Biochemist: A cysteine, the only one in the chain, sits among leucines in the helical site we are looking at on FlgN from Clostridia.

The target sequence is MGNALEQLRKETRDDARLYGCIRELYEQGVPFEELKAVIPDIRRTREQLHMKRMLENNNEVLMQMFSREMSFLLDAKERQEEEQFKKIDQLIRQQQSYRKAAAEAGPIGKLKRLFLPA

The starting 64-residue minibinder is MSAKEILLYKLMKDFAFEAIEVTTNKDLRAVFAEIALRVAKLLGGELSDEEREIVDEVEKEISQ

Folding the sequences together gives this model.
């Protein structure tokens, strides 16, 4: 009973949905230590959002609020990936000309993380 | 993408399908179906057959 999946199940504390996602990732090859390290933060986030209670009560106002937060997070992530693609494309063009590199945007990427909304 | 990010997005998708299951509000069902599709794209995967059937049903509702 002390195997990795049993320990992961205990770490998710009766959250069957969370455990199911964790188990799927473990079976896909994600290391046990990575999964164990992130579970506490994810569990806390799910409890703070009262996700189970919201669904059980069919609270449409809260569902609408969470859909807006999820859409906002997705918009931000998709924009981040598009910006990274634009940087790579710029670097490929600059590599062709050598030594003509425009100002690097390396520090800007790190600063964007600091302005992430809570 | 880190394991934490992957897990958060998988749970976001799972929540979206649970919300679709419990609400009859067509606008909410449509928004959560869109969220599920966007999450699947970010994860580089496809929806399961069951998940696709649910999204198709929501798309049918929208077209009335």
């Amino acid at each position: 009973m002390g195997n990795a999946l049993e320990q992961l199940r205990k770490e998710t504390r009766d959250d069957a949905r969370l455990y199911g996602c964790i188990r799927e990732l473990y079976e896909q090859g994600v290391p046990f230590e990575e999964l164990k390290a992130v579970i506490p933060d994810i569990r806390r986030t799910r409890e703070q959002l009262h996700m189970k209670r919201m669904l059980e009560n069919n609270n449409e106002v809260l569902m609408q609020m969470f859909s807006r937060e999820m859409s906002f997070l997705l918009d931000a992530k998709e924009r981040q990936e598009e910006e990274q693609f634009k940087k790579i494309d710029q670097l490929i063009r600059q590599q062709q000309s050598y030594r003509k590199a425009a100002a690097e945007a390396g520090p800007i990427g790190k600063l964007k993380r600091l302005f992430l909304p809570a | 993408m880190s394991a934490k990010e992957i897990l958060l997005y998988k749970l976001m998708k799972d929540f979206a399908f649970e919300a679709i299951e419990v609400t009859t509000n067509k606008d909410l069902r449509a928004v959560f179906a869109e969220i599920a599709l966007r999450v699947a794209k970010l994860l580089g995967g496809e929806l399961s057959d069951e998940e696709r059937e649910i999204v198709d049903e929501v798309e049918k509702e929208i077209s009335q």

How do they fit together?

Structural biologist: The binder's first helix lies against the target's C21, L18, L25 and I42, while its second follows the target's M63, S67, M70 and L74. Every structure and outcome here is a computer prediction of binding, with nothing measured. Each round makes a few swaps in the parent, the best design so far.

Biochemist: The first round is L11→R/L28→P, one swap in each binder helix. What happens?

Structural biologist: Predicted binding is sharply reduced, and no reliable complex emerges. In the parent, L11 rests against the target's L18, C21 and R46, and L28 against E60, M63 and Q64. Arginine probably meets repulsion from R46, while proline can distort a helix. Either could be responsible.

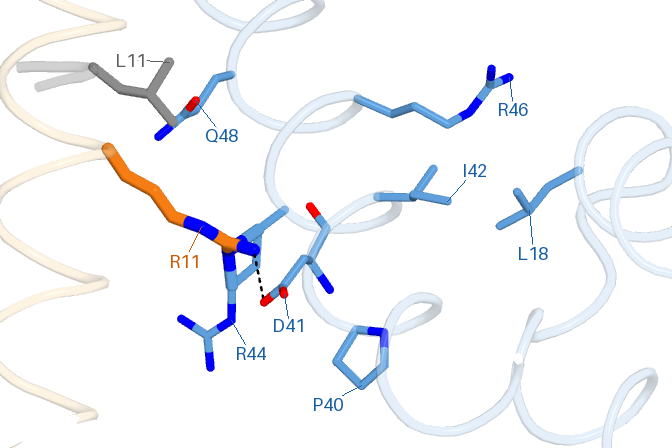
L11→R near the target's L18, I42 and R46, with the old side chain gray, the new one orange and target residues blue. Here and below, any dashes link polar atoms that lie close in one sampled model; the text counts only contacts that most of the models share.

Biochemist: What about A3→L/F32→V?

Structural biologist: It scores far below the parent, with no dependable binding arrangement. The binder's A3 touches the target's E34, and F32 covers M63 and S67. Leucine may crowd the first spot, and valine may be too short to fill the second.

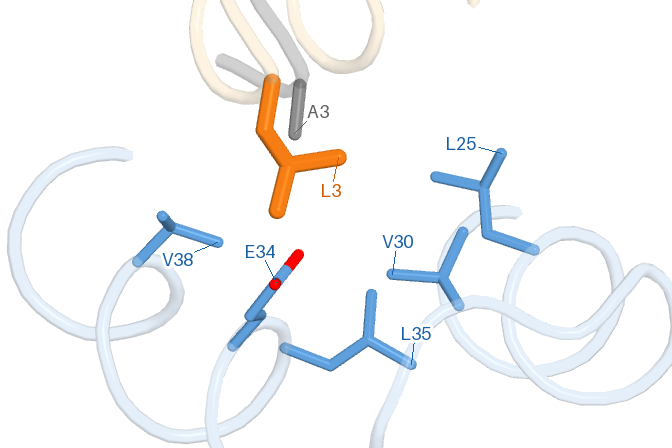
A3→L beside the target's V30, E34 and V38.

Biochemist: And I35→G/R38→S, both in the second helix?

Structural biologist: Predicted binding is greatly reduced, and the binder cannot be placed with confidence. I35 normally meets the target's S67, M70 and L74, while R38 lies on L74 and forms salt bridges with D75 and E78. Shrinking both presumably removes nonpolar packing and charge pairing together.

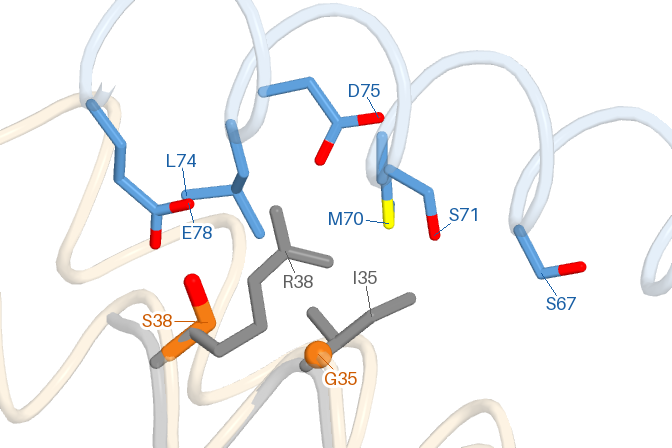
I35→G/R38→S, overlaid on the parent's pose, near the target's M70, L74, D75 and E78.

Biochemist: How does A3→V/Y9→F fare in the first helix?

Structural biologist: Predicted binding is improved, so this becomes the parent. V3 keeps the target's E34 and also reaches V30. F9 keeps L74 and adds K77, whose long stem can support an aromatic ring. The binder's M1 also picks up K77, and F32 picks up M70. A closer nonpolar fit is plausible, though neither swap is isolated.

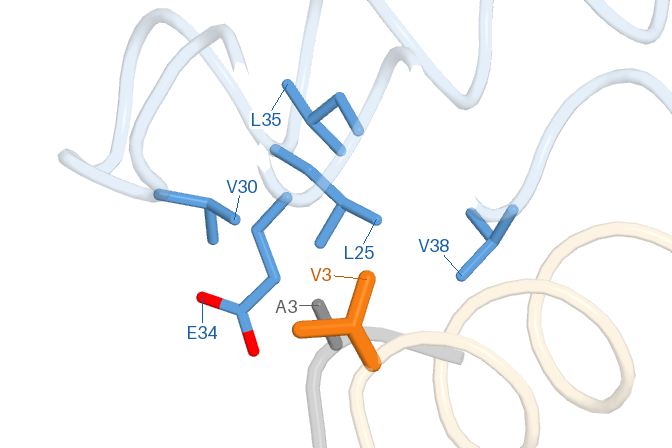
A3→V among the target's L25, V30 and E34.

Biochemist: Next is E18→M/N25→H, in the first helix and the connecting loop.

Structural biologist: That scores well below the parent, and its placement is uncertain. The binder's E18 forms a salt bridge with the target's R17 and touches L55, while N25 hydrogen-bonds to E60. Methionine cannot make that bridge, and histidine may misalign the hydrogen bond.

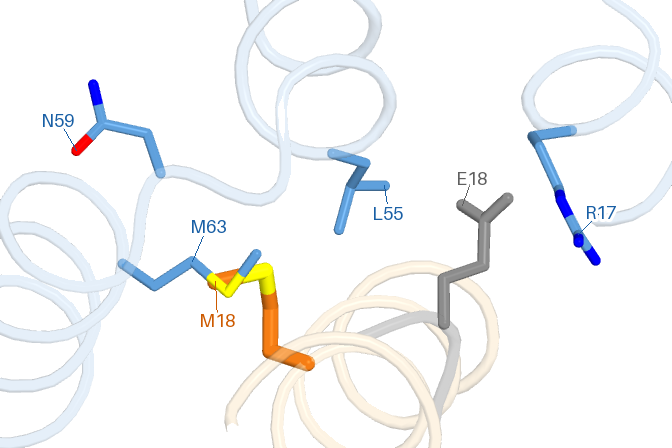
E18→M, superimposed on the parent's pose, near the target's R17 and L55.

Biochemist: What does V3→I/L7→Y do?

Structural biologist: Predicted binding is reduced. L7 nestles among the target's L18, C21, I22, L25 and I42, but tyrosine retains only I42. I3 holds V30 and loses E34, and the binder's L11 slips off L18 and C21. The larger ring may be prying this end of the helix away.

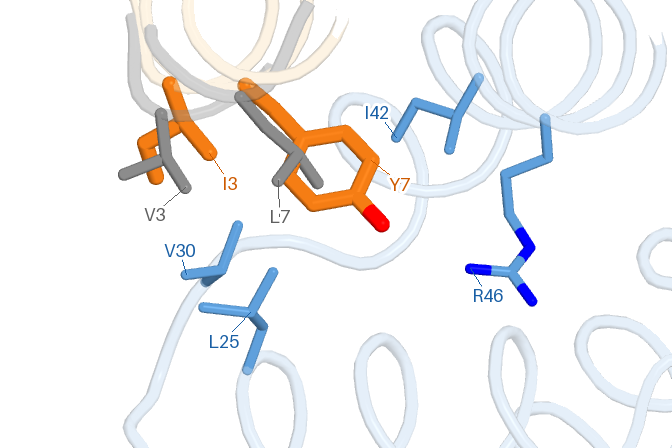
V3→I/L7→Y near the target's L25, V30 and I42, with the old binder laid onto the new pose.

Biochemist: And E18→R/V22→A/R38→E?

Structural biologist: It falls far below the parent's score, without a trustworthy complex. The binder's V22 only grazes the target, so I suspect the charge reversals. They would put arginine beside the target's R17 and glutamate beside D75 and E78, turning attraction into repulsion.

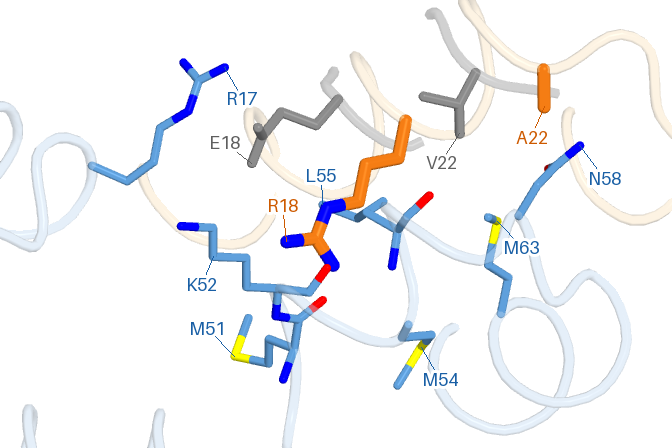
E18→R/V22→A, overlaid on the parent's pose, near the target's R17, L55 and M63.

Biochemist: What comes of K10→P/M12→I/E18→F, all in the first helix?

Structural biologist: Predicted binding is heavily reduced. P10 gives up lysine's contacts with the target's C21 and L25 and its salt bridge to E24. I12 keeps M70 but loses L74, and F18 leaves R17 and L55 for R53. Proline may bend the helix, and the contacts gained elsewhere apparently do not compensate.

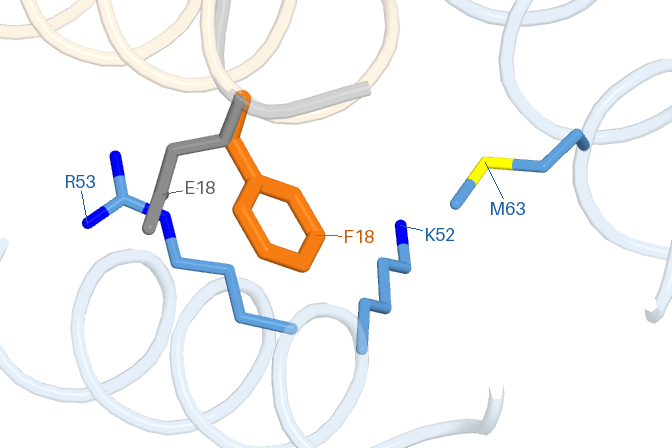
E18→F near the target's K52 and R53, with the old binder placed on the new pose.

Biochemist: How about K4→W/E18→R/I35→R?

Structural biologist: The variant scores far below the parent and has no convincing docked position. Tryptophan cannot keep K4's salt bridge to the target's D41, arginine at binder position 18 would again face R17, and R35 would bring charge against M70 and L74. Any of these could hurt.

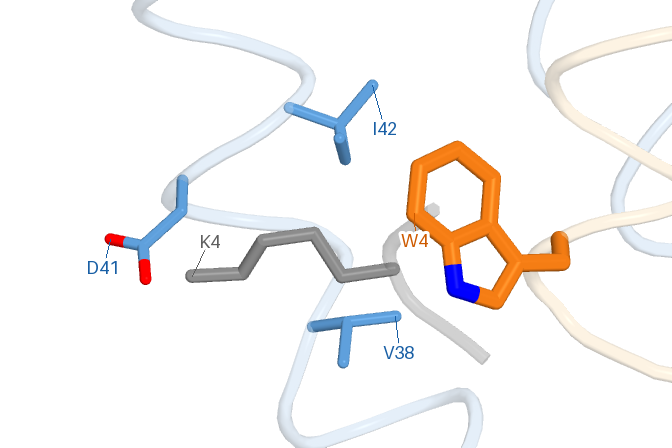
K4→W, laid onto the parent's pose, beside the target's V38, D41 and I42.

Biochemist: Then there is K4→R/L28→R/L42→K.

Structural biologist: Predicted binding is strongly reduced, leaving the arrangement unresolved. R4 preserves the charge facing the target's D41, so the leucine swaps look more suspect. L28 fits against E60, M63 and Q64, and L42 against K77 and E81. Despite those glutamates, these spots may need nonpolar packing more than positive charge.

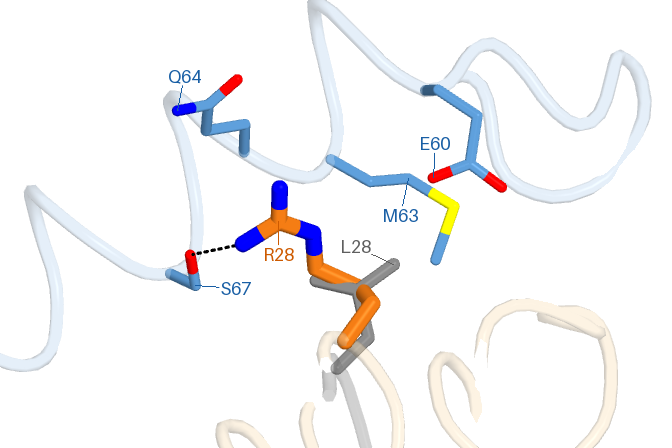
L28→R beside the target's E60, M63 and Q64.

Biochemist: What is the result for V3→S/K4→A/M12→N?

Structural biologist: It scores below the parent. S3 no longer holds the target's V30 and E34, A4 lets go of D41 and I42, and N12 keeps M70 without L74. The binder's K10 also loses E24 and L25, suggesting that smaller side chains near the tip loosen the helix farther along.

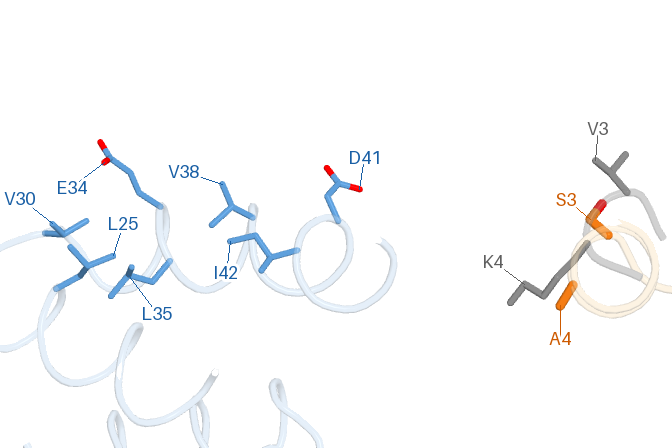
V3→S/K4→A near the target's V30, E34, D41 and I42.

Biochemist: And for L7→K/I35→T?

Structural biologist: Here predicted binding is reduced. K7 makes no lasting contact with the target's nonpolar pocket around C21, and T35 merely brushes M70 and L74. The binder's V3 detaches, and K4 loses its bridge to D41. Both new side chains seem too polar for their surroundings.

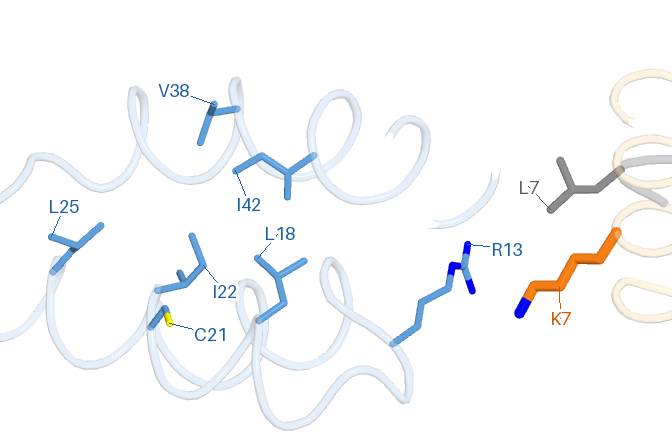
L7→K near the target's L18, C21, I22, L25 and I42.

Biochemist: Where does E5→Y/N25→L land?

Structural biologist: It scores far below the parent, with no credible complex. The binder's E5 pairs with the target's K77, and N25 donates a hydrogen bond to E60. Tyrosine lacks the charge and leucine lacks the donor, which could explain the drop.

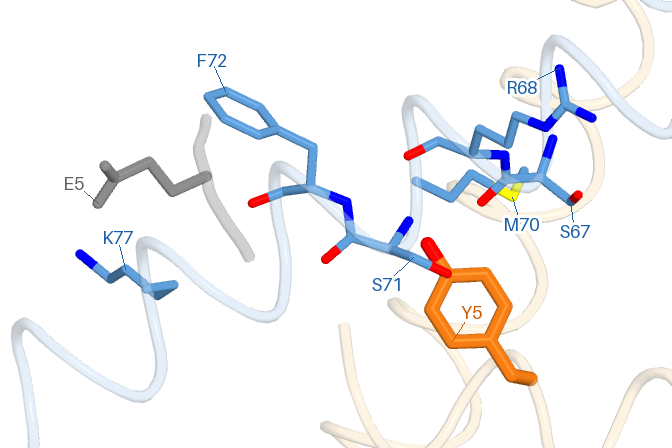
E5→Y, superimposed on the parent's pose, near the target's M70, S71 and K77.

Biochemist: What happens with L7→Y/R38→P?

Structural biologist: Predicted binding is severely reduced, and the binder's position is doubtful. Tyrosine again replaces the leucine in the target's C21 pocket. Proline removes the bridges to D75 and E78 and may kink the second helix, perhaps explaining why this fares worse than the earlier Y7 variant.

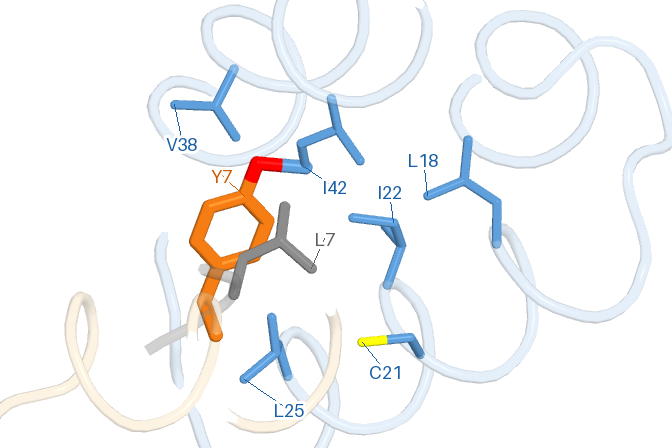
L7→Y among the target's L18, C21, L25 and I42.

Biochemist: How does D14→N/V31→Q/K41→R turn out?

Structural biologist: It scores above the parent and replaces it. V31 only skims the target's S67, whereas Q31 hydrogen-bonds to Q64 and S67. K41 has no persistent partner, but R41 forms a salt bridge with E81. N14, like the aspartate, hardly meets R17 and C21. The new polar links are the likeliest explanation.

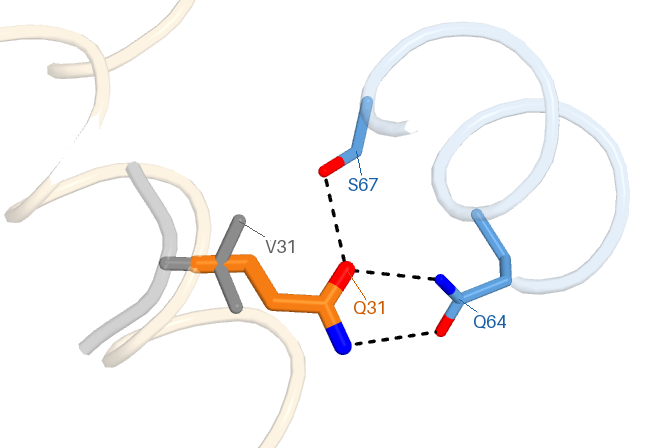
V31→Q beside the target's Q64 and S67.

Biochemist: And K4→R/K10→M/F15→T?

Structural biologist: Predicted binding is improved, and these swaps carry forward. R4 keeps the target's D41 and I42, reaches V38 and hydrogen-bonds to T45. M10 gives up the E24 salt bridge but lies along C21, E24 and L25. T15 retains M51 and F66 while losing M54, L55 and M70. The binder's V22 and T23 now meet M63, and F32 meets F66, although T23 loses its hydrogen bond to E60. Removing the ring may let neighbors settle closer, but the credit cannot be divided.

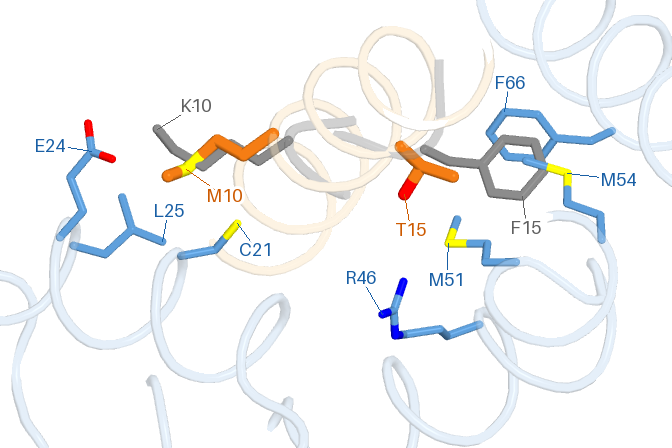
K10→M/F15→T near the target's C21, E24, L25, M51 and F66.

Biochemist: What about M12→G/V39→L?

Structural biologist: This scores above the parent and takes its place. M12 lies on the target's M70 and L74, whereas glycine scarcely touches anything. L39 keeps valine's contact with L74 and extends to M70, so it may occupy space the methionine vacates. The binder's L8 gains T45, while F9 loses L74. Whether glycine helps alone is unknown.

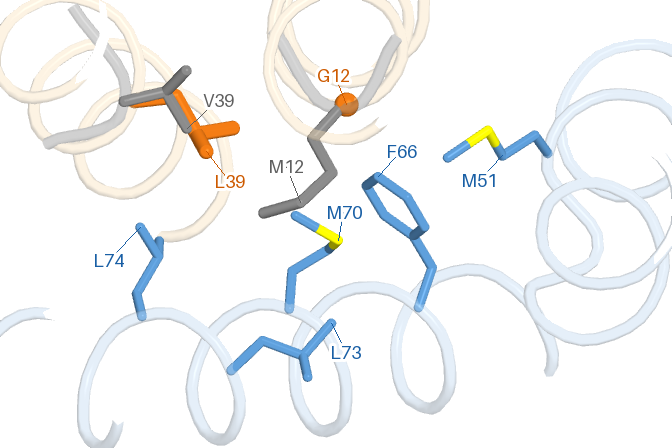
M12→G/V39→L near the target's F66, M70 and L74.

Biochemist: And E5→Y/L7→E/R38→V?

Structural biologist: Predicted binding is drastically reduced, with no reliable placement. Y5 and V38 cannot form the parent's salt bridges to the target's K77, D75 and E78. E7 would put charge into the nonpolar pocket, which is probably costly too.

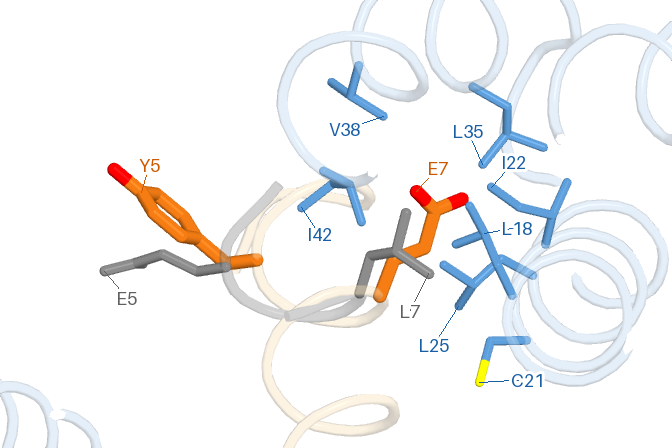
L7→E/E5→Y, overlaid on the parent's pose, with the target's L18, C21, L25 and I42.

Biochemist: Which design comes out on top?

Structural biologist: The one from the M12→G/V39→L round, which also carries A3→V/K4→R/Y9→F/K10→M/D14→N/F15→T/V31→Q/K41→R. It scores far above the start, with a confidently predicted interface.

Its sequence is MSVREILLFMLGKNTAFEAIEVTTNKDLRAQFAEIALRLARLLGGELSDEEREIVDEVEKEISQ

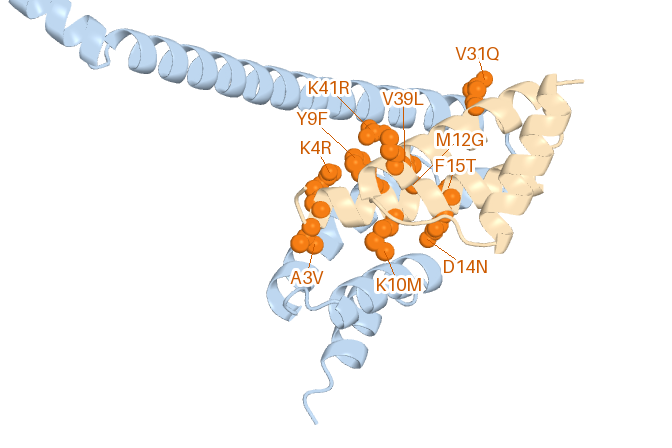
The whole final complex, with the target pale blue, the binder pale orange and side chains that differ from the start as orange spheres.

Biochemist: So what does this target want from a binder?

Structural biologist: The predictions favor nonpolar side chains on two patches. The binder's L7, M10 and L11 cover the target's C21 region, with V3 nearby on V30. Its L28, F32, I35 and L39 follow the target's M63 to L74 stretch. Small residues at binder positions 12 and 15 are accommodated alongside their accompanying swaps.

Around these patches, they favor matched polar partners: binder R4 with target D41, E5 with K77, E18 with R17, R38 with D75 and E78, and R41 with E78 and E81. Binder amides N25 and Q31 supply hydrogen bonds to the target's E60 and S67.

Since the swaps always come in groups, each individual preference is an inference. Still, the predictions argue against helical prolines, reversed charges at those salt bridges, tyrosine or charge at binder position 7, and shrinking F32 or I35.